# Fitting a minibinder to a glyoxalase-family protein

A phenylalanine on a β-strand is the landmark of this site on a glyoxalase/bleomycin resistance protein/dioxygenase from Gammaproteobacteria. Around it lie other hydrophobic side chains, an arginine and polar loops.

Target sequence: MTSQVSTIKQIAITVSDVDKALAFYRDILGLDFLFSAGPNLAFLNADGIRIMLSTPQGAGAVGANSILYFNVKDIETVYREFVEQGAKSEREPQLAANMEDHDLWTGFLRDPDDNLVGLMEEKARG

Starting minibinder, 76 residues: SEEELLKEIKKLIPEAKEALREKEKAIKGDPEYYKKNPAFKAAAETFKELLKGRAGITKLEQIIAFLKVAIKIIRQ

Computed backbone of the complex, before any changes:
Amino acid sequence: MTSQVSTIKQIAITVSDVDKALAFYRDILGLDFLFSAGPNLAFLNADGIRIMLSTPQGAGAVGANSILYFNVKDIETVYREFVEQGAKSEREPQLAANMEDHDLWTGFLRDPDDNLVGLMEEKARG
Amino acid sequence: SEEELLKEIKKLIPEAKEALREKEKAIKGDPEYYKKNPAFKAAAETFKELLKGRAGITKLEQIIAFLKVAIKIIRQ
């Protein structure tokens, strides 16, 4: 057997302020809250993938995070509601790709540290 | 001070180890416990990673805050 990775188990997002990050990721995006450990560390659950929010821990830096795309249903409604709740709009949902069995739609928000955050939906072709 | 923070961590680690040992003994034979209890899973796994220096938490005050809350969650 050749060594390889499999699924993502945890993603760390380095943020400047954990409470502001929770207001976005927990309160607007609706990720399941697990616990906080003081003011500078919190954990969320994204359907089995653990999200660790922390202020810088050494090598990690605010603004150097990967772009996460979150799966949604009814992307146009969800995007509008998130922006109405205070999320920063970057780009409204648009058709991103035509695939054999679905159309891929994406939209973008900015989190409190201006990290790009994607929303994506695979709409059945019809 | 850094010295005082390290001393507190050294006290908390044995407490967390004992809490986890007792809890894992109590849940032995329940393969679904971790799936049903994601906060416990996160606390227990992060603690074990921390013992190996692999948790990605390096600030001493955050380690202390984590250890304290992990003990509480584990003992629930």
């Amino acid at each position: 057997m050749t060594s390889q990775v499999s699924t993502i188990k945890q993603i760390a997002i380095t943020v400047s302020d954990v409470d502001k990050a929770l207001a976005f990721y927990r309160d607007i995006l609706g990720l399941d809250f697990l616990f906080s450990a003081g003011p500078n560390l919190a954990f969320l659950n994204a359907d089995g993938i653990r999200i660790m929010l922390s202020t810088p821990q050494g090598a990690g830096a605010v603004g150097a995070n990967s772009i996460l795309y979150f799966n949604v249903k009814d992307i146009e409604t969800v995007y509008r509601e998130f922006v109405e709740q205070g999320a920063k709009s970057e780009r409204e949902p648009q058709l991103a790709a035509n695939m054999e069995d679905h159309d891929l739609w994406t939209g973008f928000l900015r989190d409190p540290d201006d990290n790009l955050v994607g929303l994506m939906e695979e709409k059945a072709r019809g | 001070s850094e010295e005082e923070l390290l001393k507190e961590i050294k006290k908390l680690i044995p407490e967390a180890k004992e809490a986890l040992r007792e809890k894992e003994k109590a849940i032995k034979g329940d393969p679904e416990y971790y799936k049903k209890n994601p906060a416990f899973k996160a606390a227990a796994e992060t603690f074990k990673e921390l013992l190996k220096g692999r948790a990605g938490i390096t600030k001493l005050e955050q380690i202390i805050a984590f250890l304290k809350v992990a003990i509480k969650i584990i003992r629930q």

Every structure and binding outcome described here comes from computational prediction, with nothing measured.

At the start, binder helices 3 and 4 meet that landmark, target Phe35, while the loop between them reaches target Leu41 and Gln57. Binder Glu45 forms a salt bridge with target Arg50. Each design mutates the best binder so far, called the working design, and is compared with it.

## 1. P38F

Binder Pro38, in helix 3, rests against target Leu34. Changing it to phenylalanine is predicted to be neutral, so proline stays. The new ring lies against target Asn45 instead, apparently trading one contact for another of similar worth.

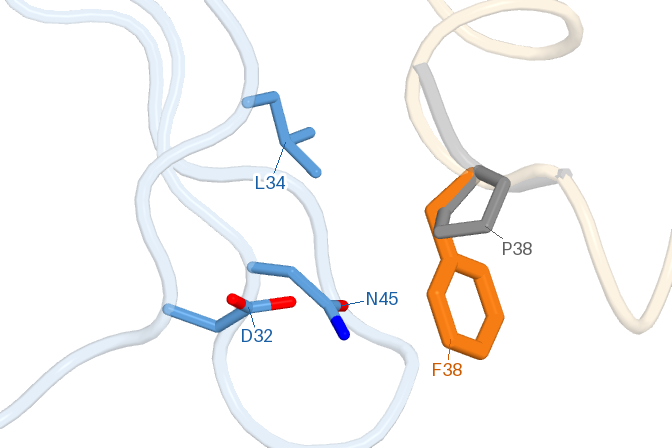
P38F near target Asp32, Leu34 and Asn45, with the old side chain gray, the new one orange and target residues blue. In every panel, a dashed line is a polar contact in that particular model; some don't hold up in repeat predictions, and the text doesn't count them.

## 2. I57V

In the binder's loop, Ile57 touches target Leu41. With valine, one carbon smaller, predicted affinity is higher, and this becomes the working design. Val57 has no consistent contact with the target, so its contacts do not explain the gain.

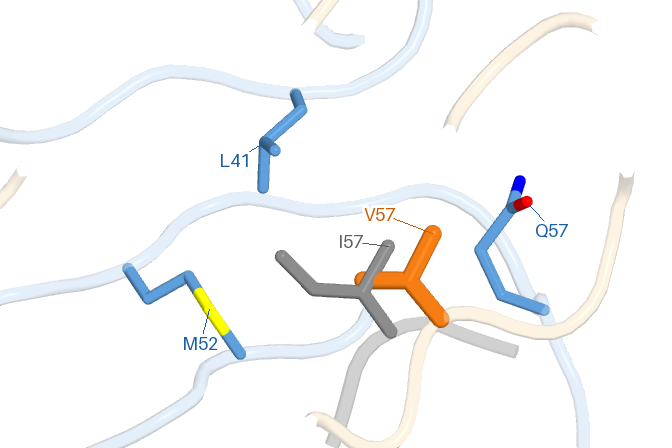
I57V beside target Leu41, Met52 and Gln57.

## 3. P38I + A39V + A42V + Q62M

In binder helix 3, Pro38 meets target Leu34, Ala39 grazes target Leu34 and Phe35, and Ala42 sits against target Phe35 and Arg50. In helix 4, Gln62 now hydrogen-bonds to the backbone of target Ala37 and touches target Leu41.

The combination ranks far lower and is dropped. No reliable binding arrangement emerges. Added bulk on helix 3 or loss of the hydrogen bond could be responsible, but the effects cannot be separated.

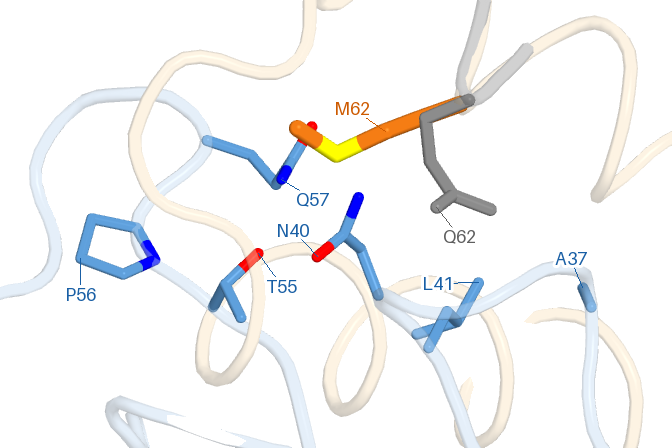
Q62M laid onto the earlier design's pose, near target Ala37, Asn40, Leu41 and Gln57.

## 4. A39W

Binder Ala39, at the edge of target Leu34 and Phe35, becomes tryptophan. This mutation is predicted to be strongly deleterious, and alanine stays. The binder can no longer be placed with confidence, which suggests that the large indole has too little room.

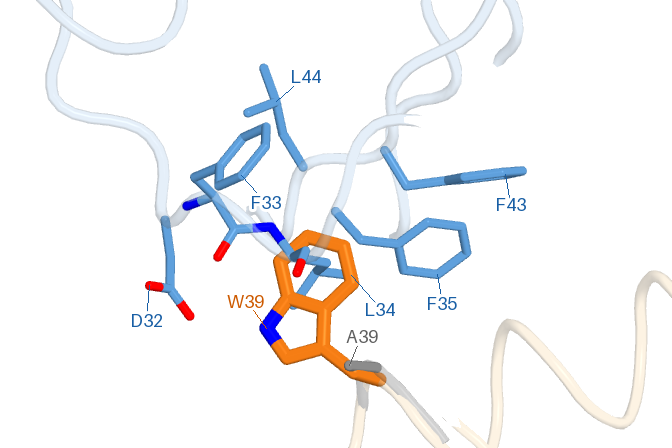
A39W superimposed on the earlier design's pose, near target Leu34, Phe35 and Phe43.

## 5. Q62D

Binder Gln62, which contacts the target's Ala37 backbone and Leu41, becomes the shorter, negatively charged aspartate. The modelled interaction gets stronger, and Q62D is carried forward.

Asp62 hydrogen-bonds to target Asn40 and Gln57 and nestles against the former. Binder Thr46 gains contact with target Phe43, binder Val57 with target Leu41, and the backbone of binder Thr58 bonds to target Gln57. A carboxylate is a good partner for amide donors and probably helps seat the binder against these loops.

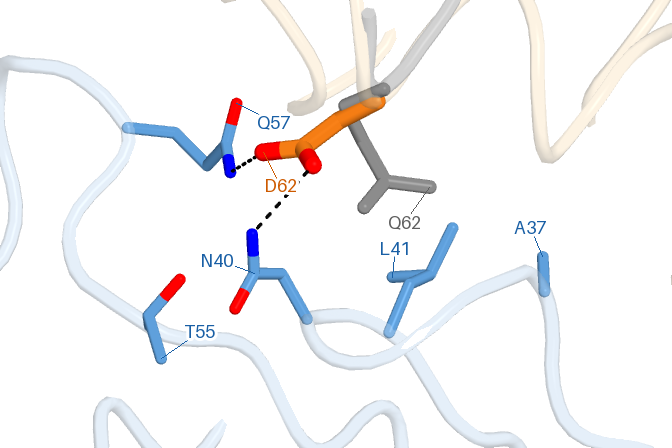
Q62D among target Ala37, Asn40, Leu41 and Gln57.

## 6. T58Q

Binder loop residue Thr58 hydrogen-bonds through its backbone to target Gln57, and through its side chain to that residue's backbone. Glutamine here ranks lower and is set aside. Only the bond from the binder's backbone survives, so threonine's short hydroxyl group seems better placed than a longer amide.

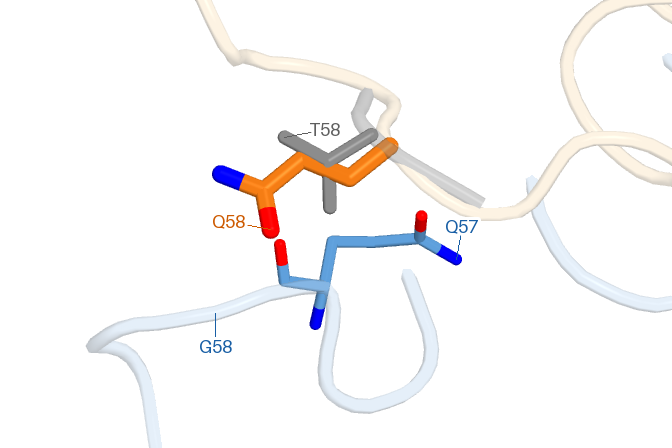
T58Q next to target Gln57 and Gly58.

## 7. K41E

Lys41 in binder helix 3 holds a positive charge close to another, target Arg50. Reversing it with glutamate leaves predicted affinity about the same, and lysine is retained.

Glu41 forms salt bridges with target Lys9 and Arg50. Neighboring contacts also appear, but binder Thr46 loses target Phe43. These changes may cancel, and exposed salt bridges often add little because water competes for the charges.

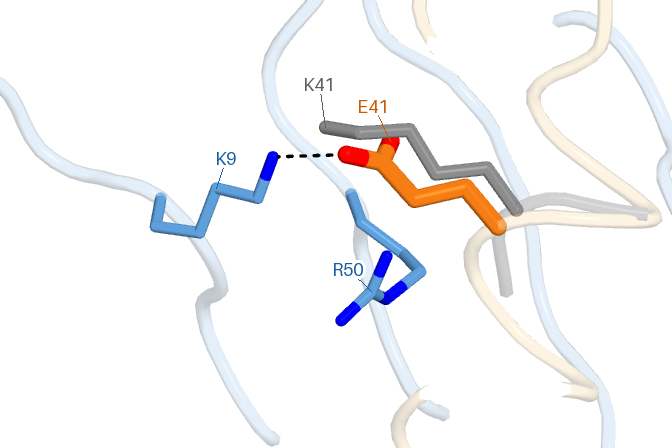
K41E with target Lys9 and Arg50.

## 8. A42V + A43S + K59A + D62H

Binder Ala42 and Ala43 lie against target Phe35, with Ala42 also touching target Arg50. Binder Lys59 hydrogen-bonds to target Pro56 and Gln57, and binder Asp62 to target Asn40 and Gln57.

Predicted affinity is far lower, and the set is discarded. The prediction gives no dependable placement. Disturbing the hydrophobic patch and the polar network together may be too much, though no single mutation can be blamed.

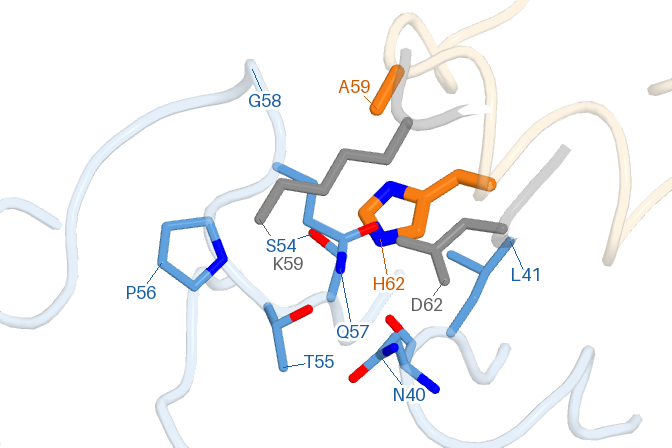
D62H and K59A near target Asn40, Leu41, Pro56 and Gln57.

## 9. V69M

Val69 in binder helix 4 contacts target Phe35 and Ala37. A longer, more flexible methionine ranks about level, leaving the working design unchanged. It touches the same residues, so its extra reach appears to offer nothing new.

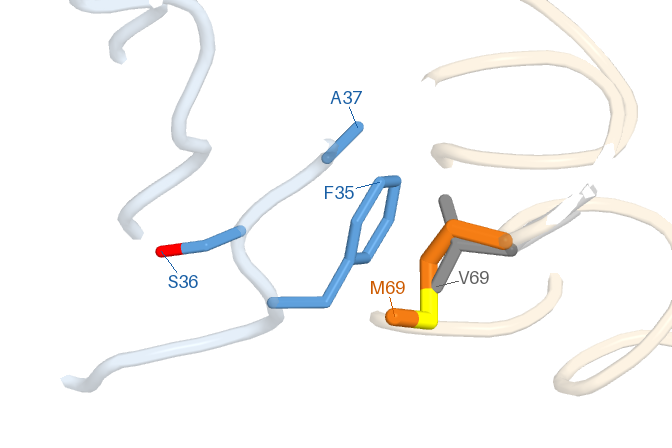
V69M beside target Phe35, Ser36 and Ala37.

## 10. F66V

Phe66 in binder helix 4 spans target Phe35, Ala37 and Leu41. When it shrinks to valine, the modelled interaction gets weaker, so phenylalanine stays. Val66 reaches only target Ala37, and binder Thr46 loses target Phe43. New contacts elsewhere, including a salt bridge from binder Glu49 to target Arg50, apparently cannot replace the ring's broad coverage.

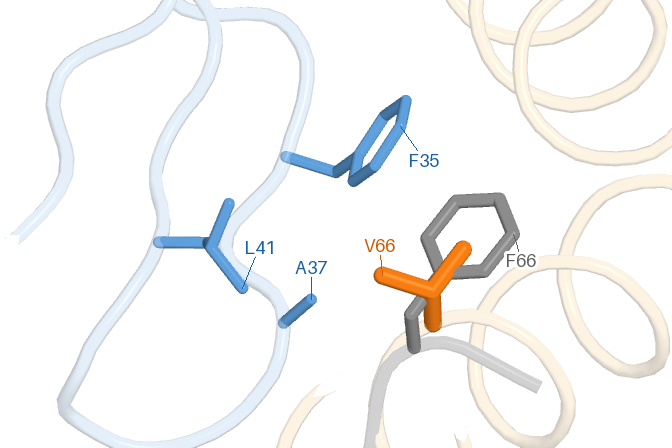
F66V with target Phe35, Ala37 and Leu41.

## 11. A39L

Leucine replaces binder Ala39, which only brushes target Leu34 and Phe35. The mutation is predicted to be deleterious and is not kept. Leu39 does settle against both, but binder Ala42 loses its contact with target Phe35. The larger side chain may prop the helix away from the strand.

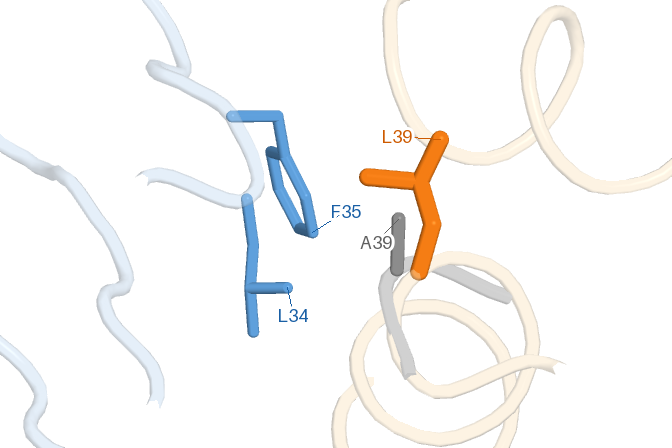
A39L beside target Leu34 and Phe35.

## 12. A43E

Ala43 in binder helix 3 puts its methyl group against target Phe35. With glutamate, predicted affinity is lower, and alanine remains. Glu43 still touches the ring, but binder Ala42 moves from target Phe35 and Arg50 to target Leu34, which binder Pro38 loses. The helix probably shifts to accommodate a long, charged side chain on a nonpolar surface.

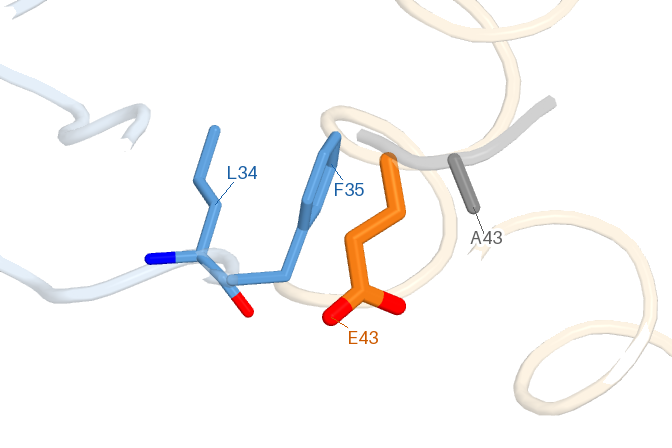
A43E near target Leu34 and Phe35, with the old binder laid onto the new pose.

## 13. D62N

Binder Asp62, hydrogen-bonded to target Asn40 and Gln57, becomes asparagine, similar in shape but uncharged. The design ranks far lower, so aspartate stays.

Asn62 keeps the same partners, while binder Thr46 loses target Phe43. These contacts hardly explain so large a drop. Since aspartate also outranks glutamine, the charge itself may matter, perhaps by strengthening the hydrogen bonds.

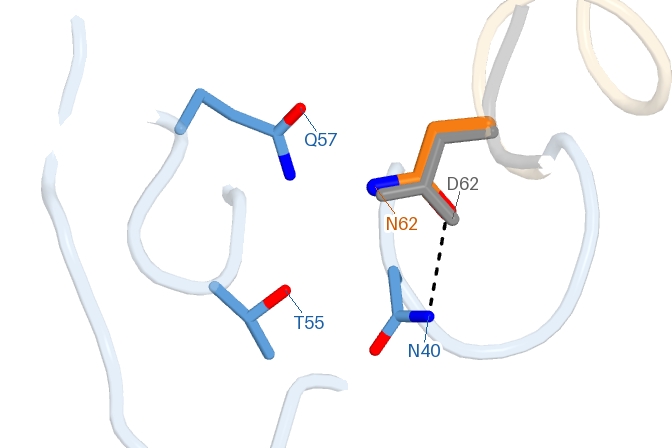
D62N with target Asn40, Thr55 and Gln57.

## 14. F66Y

Tyrosine adds a hydroxyl to binder Phe66, which covers target Phe35, Ala37 and Leu41. The modelled interaction weakens, and the mutation is dropped. Tyr66 keeps target Phe35 and Leu41 but loses Ala37, and binder Thr46 parts from target Phe43. The polar tip may fit poorly in this hydrophobic patch.

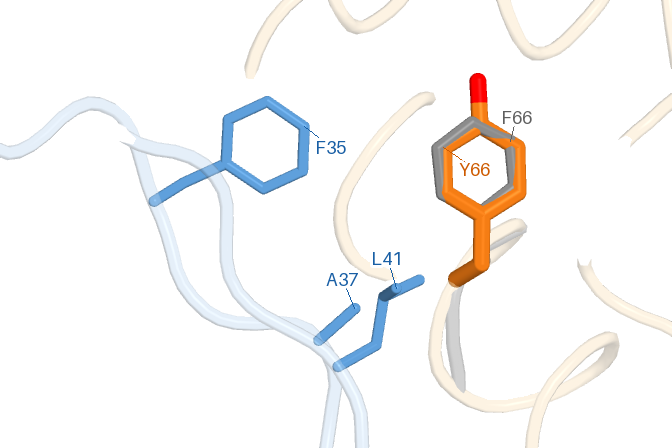
F66Y among target Phe35, Ala37 and Leu41.

## 15. A43F

Binder Ala43, facing target Phe35, receives an aromatic ring of its own. Predicted affinity is much lower, and alanine is kept. The rings touch, but binder Pro38 and Ala42 lose the same contacts as with A43E, while binder Thr46 and Glu49 gain polar links to target Arg50. Similar shifts with charged and nonpolar replacements point to size as the problem.

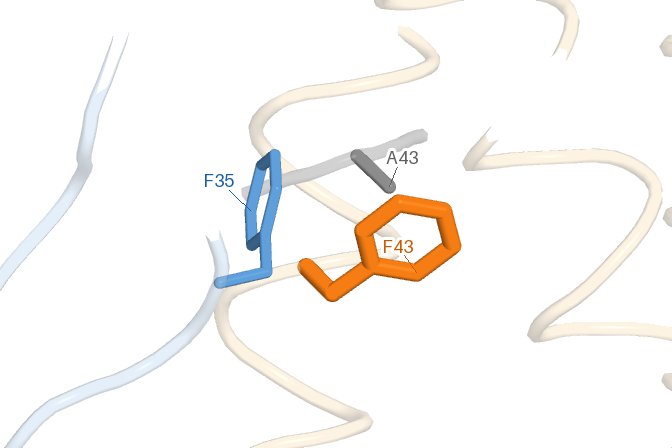
A43F next to target Phe35.

## 16. K28G + A44T + V57I + V69A

Binder Lys28, in a loop, and Ala44, in helix 3, have no persistent target contacts. Binder Val57 touches target Leu41, and binder Val69 touches target Phe35 and Ala37. Together the mutations are predicted to be beneficial, and all enter the working design, reversing I57V.

Ile57 keeps target Leu41, Ala69 keeps only target Ala37, and Gly28 and Thr44 stay out of contact. Binder Glu49 gains a salt bridge to target Arg50, binder Asp62 reaches target Leu41, and the side chain of binder Thr58 switches to the backbone of target Gly58. Binder Ala42 leaves target Phe35 and Arg50. The interface seems to resettle, but no one mutation can take the credit.

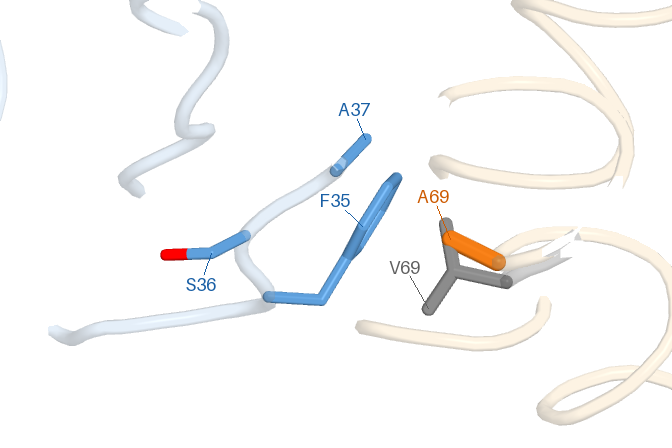
V69A beside target Phe35, Ser36 and Ala37.

## 17. A39V

Binder Ala39 now rests on target Leu34. Valine is predicted to be neutral and is not adopted. It touches target Leu34 and Phe35, while binder Pro38 loses target Leu34. Modest bulk seems tolerable here, although leucine and tryptophan were tested in earlier working designs.

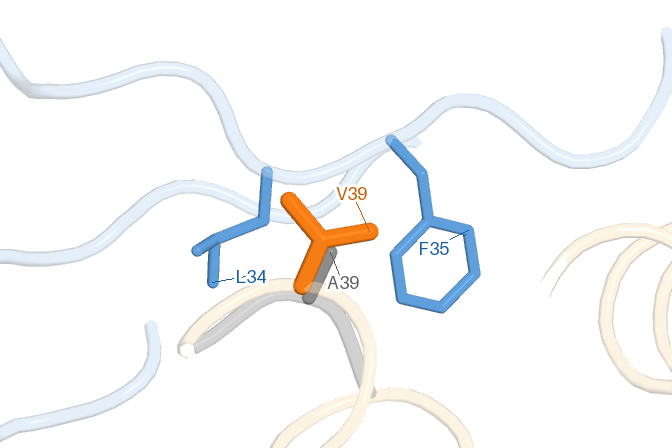
A39V with target Leu34 and Phe35.

## 18. T46V

Thr46 in binder helix 3 lies against target Phe43, and valine swaps its hydroxyl for a methyl. The result ranks higher and becomes the working design. Val46 contacts both target Phe43 and Arg50. A nonpolar group of nearly the same shape probably suits the aromatic ring and arginine's hydrocarbon stem better.

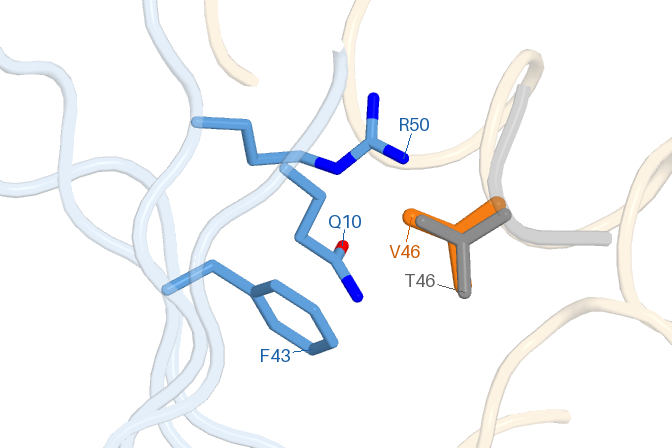
T46V near target Gln10, Phe43 and Arg50.

## 19. K59D + D62S + A65Y + F66Y

Binder Lys59 bonds to target Pro56 and Gln57, and binder Asp62 to target Asn40 and Gln57. Further along helix 4, Ala65 skims target Ala37 and Gly38, and Phe66 meets target Phe35 and Ala37. The modelled interaction gets far weaker, and the set is rejected.

Tyr65 lies along target Ala37, Gly38 and Pro39, and Tyr66 keeps the ring's partners. Asp59 and Ser62 retain only bonds to target Gln57. The thinner polar network may contribute, as may F66Y, which ranked lower alone.

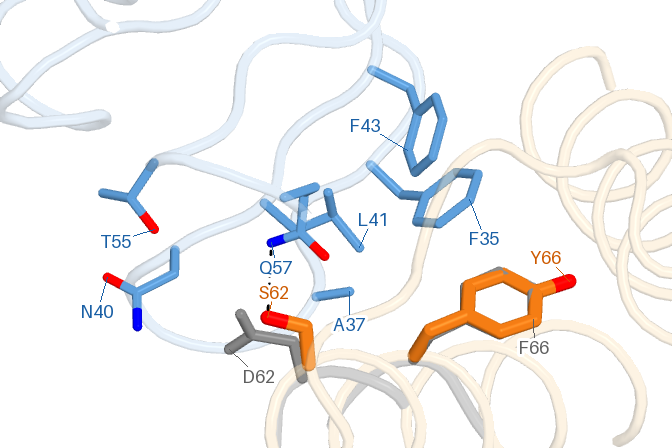
D62S and F66Y among target Phe35, Ala37, Asn40, Leu41 and Gln57.

## What this target wants from a binder

Design 18 is the best overall, ranking far above the start with a confidently predicted interface. It carries K28G + A44T + T46V + Q62D + V69A.

Final sequence: SEEELLKEIKKLIPEAKEALREKEKAIGGDPEYYKKNPAFKAATEVFKELLKGRAGITKLEDIIAFLKAAIKIIRQ

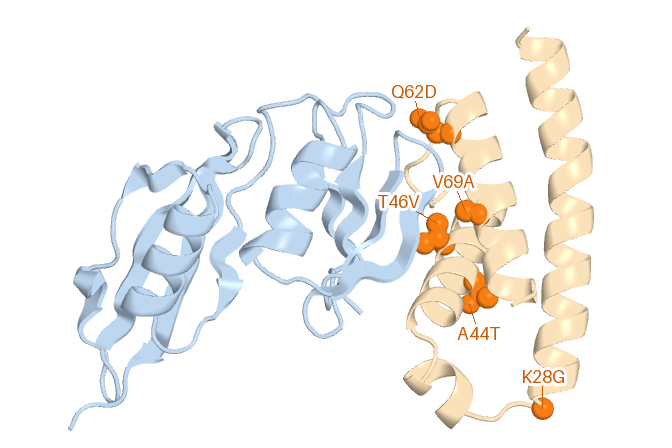
The final complex, with the target pale blue, the binder pale orange and side chains that differ from the start as orange spheres.

Over the target's strands, the predictions favor closely fitted nonpolar side chains. Binder Ala43, Phe66 and Ile73 surround target Phe35, and binder Val46 meets target Phe43 and Arg50. Binder position 43 does best small, 39 with alanine or valine, and 66 with a plain aromatic ring, while 38 and 69 appear more forgiving. Binder Glu45 and Glu49 pair with target Arg50, though neither was mutated.

At the target's loops, the predictions favor short polar side chains: binder Asp62 for target Asn40 and Gln57, and binder Thr58 for the nearby backbone, which binder Lys59 also engages. They argue against large residues at binder positions 39 and 43, shrinking or hydroxylating the ring at 66, lengthening 58 to glutamine, and removing the charge at 62.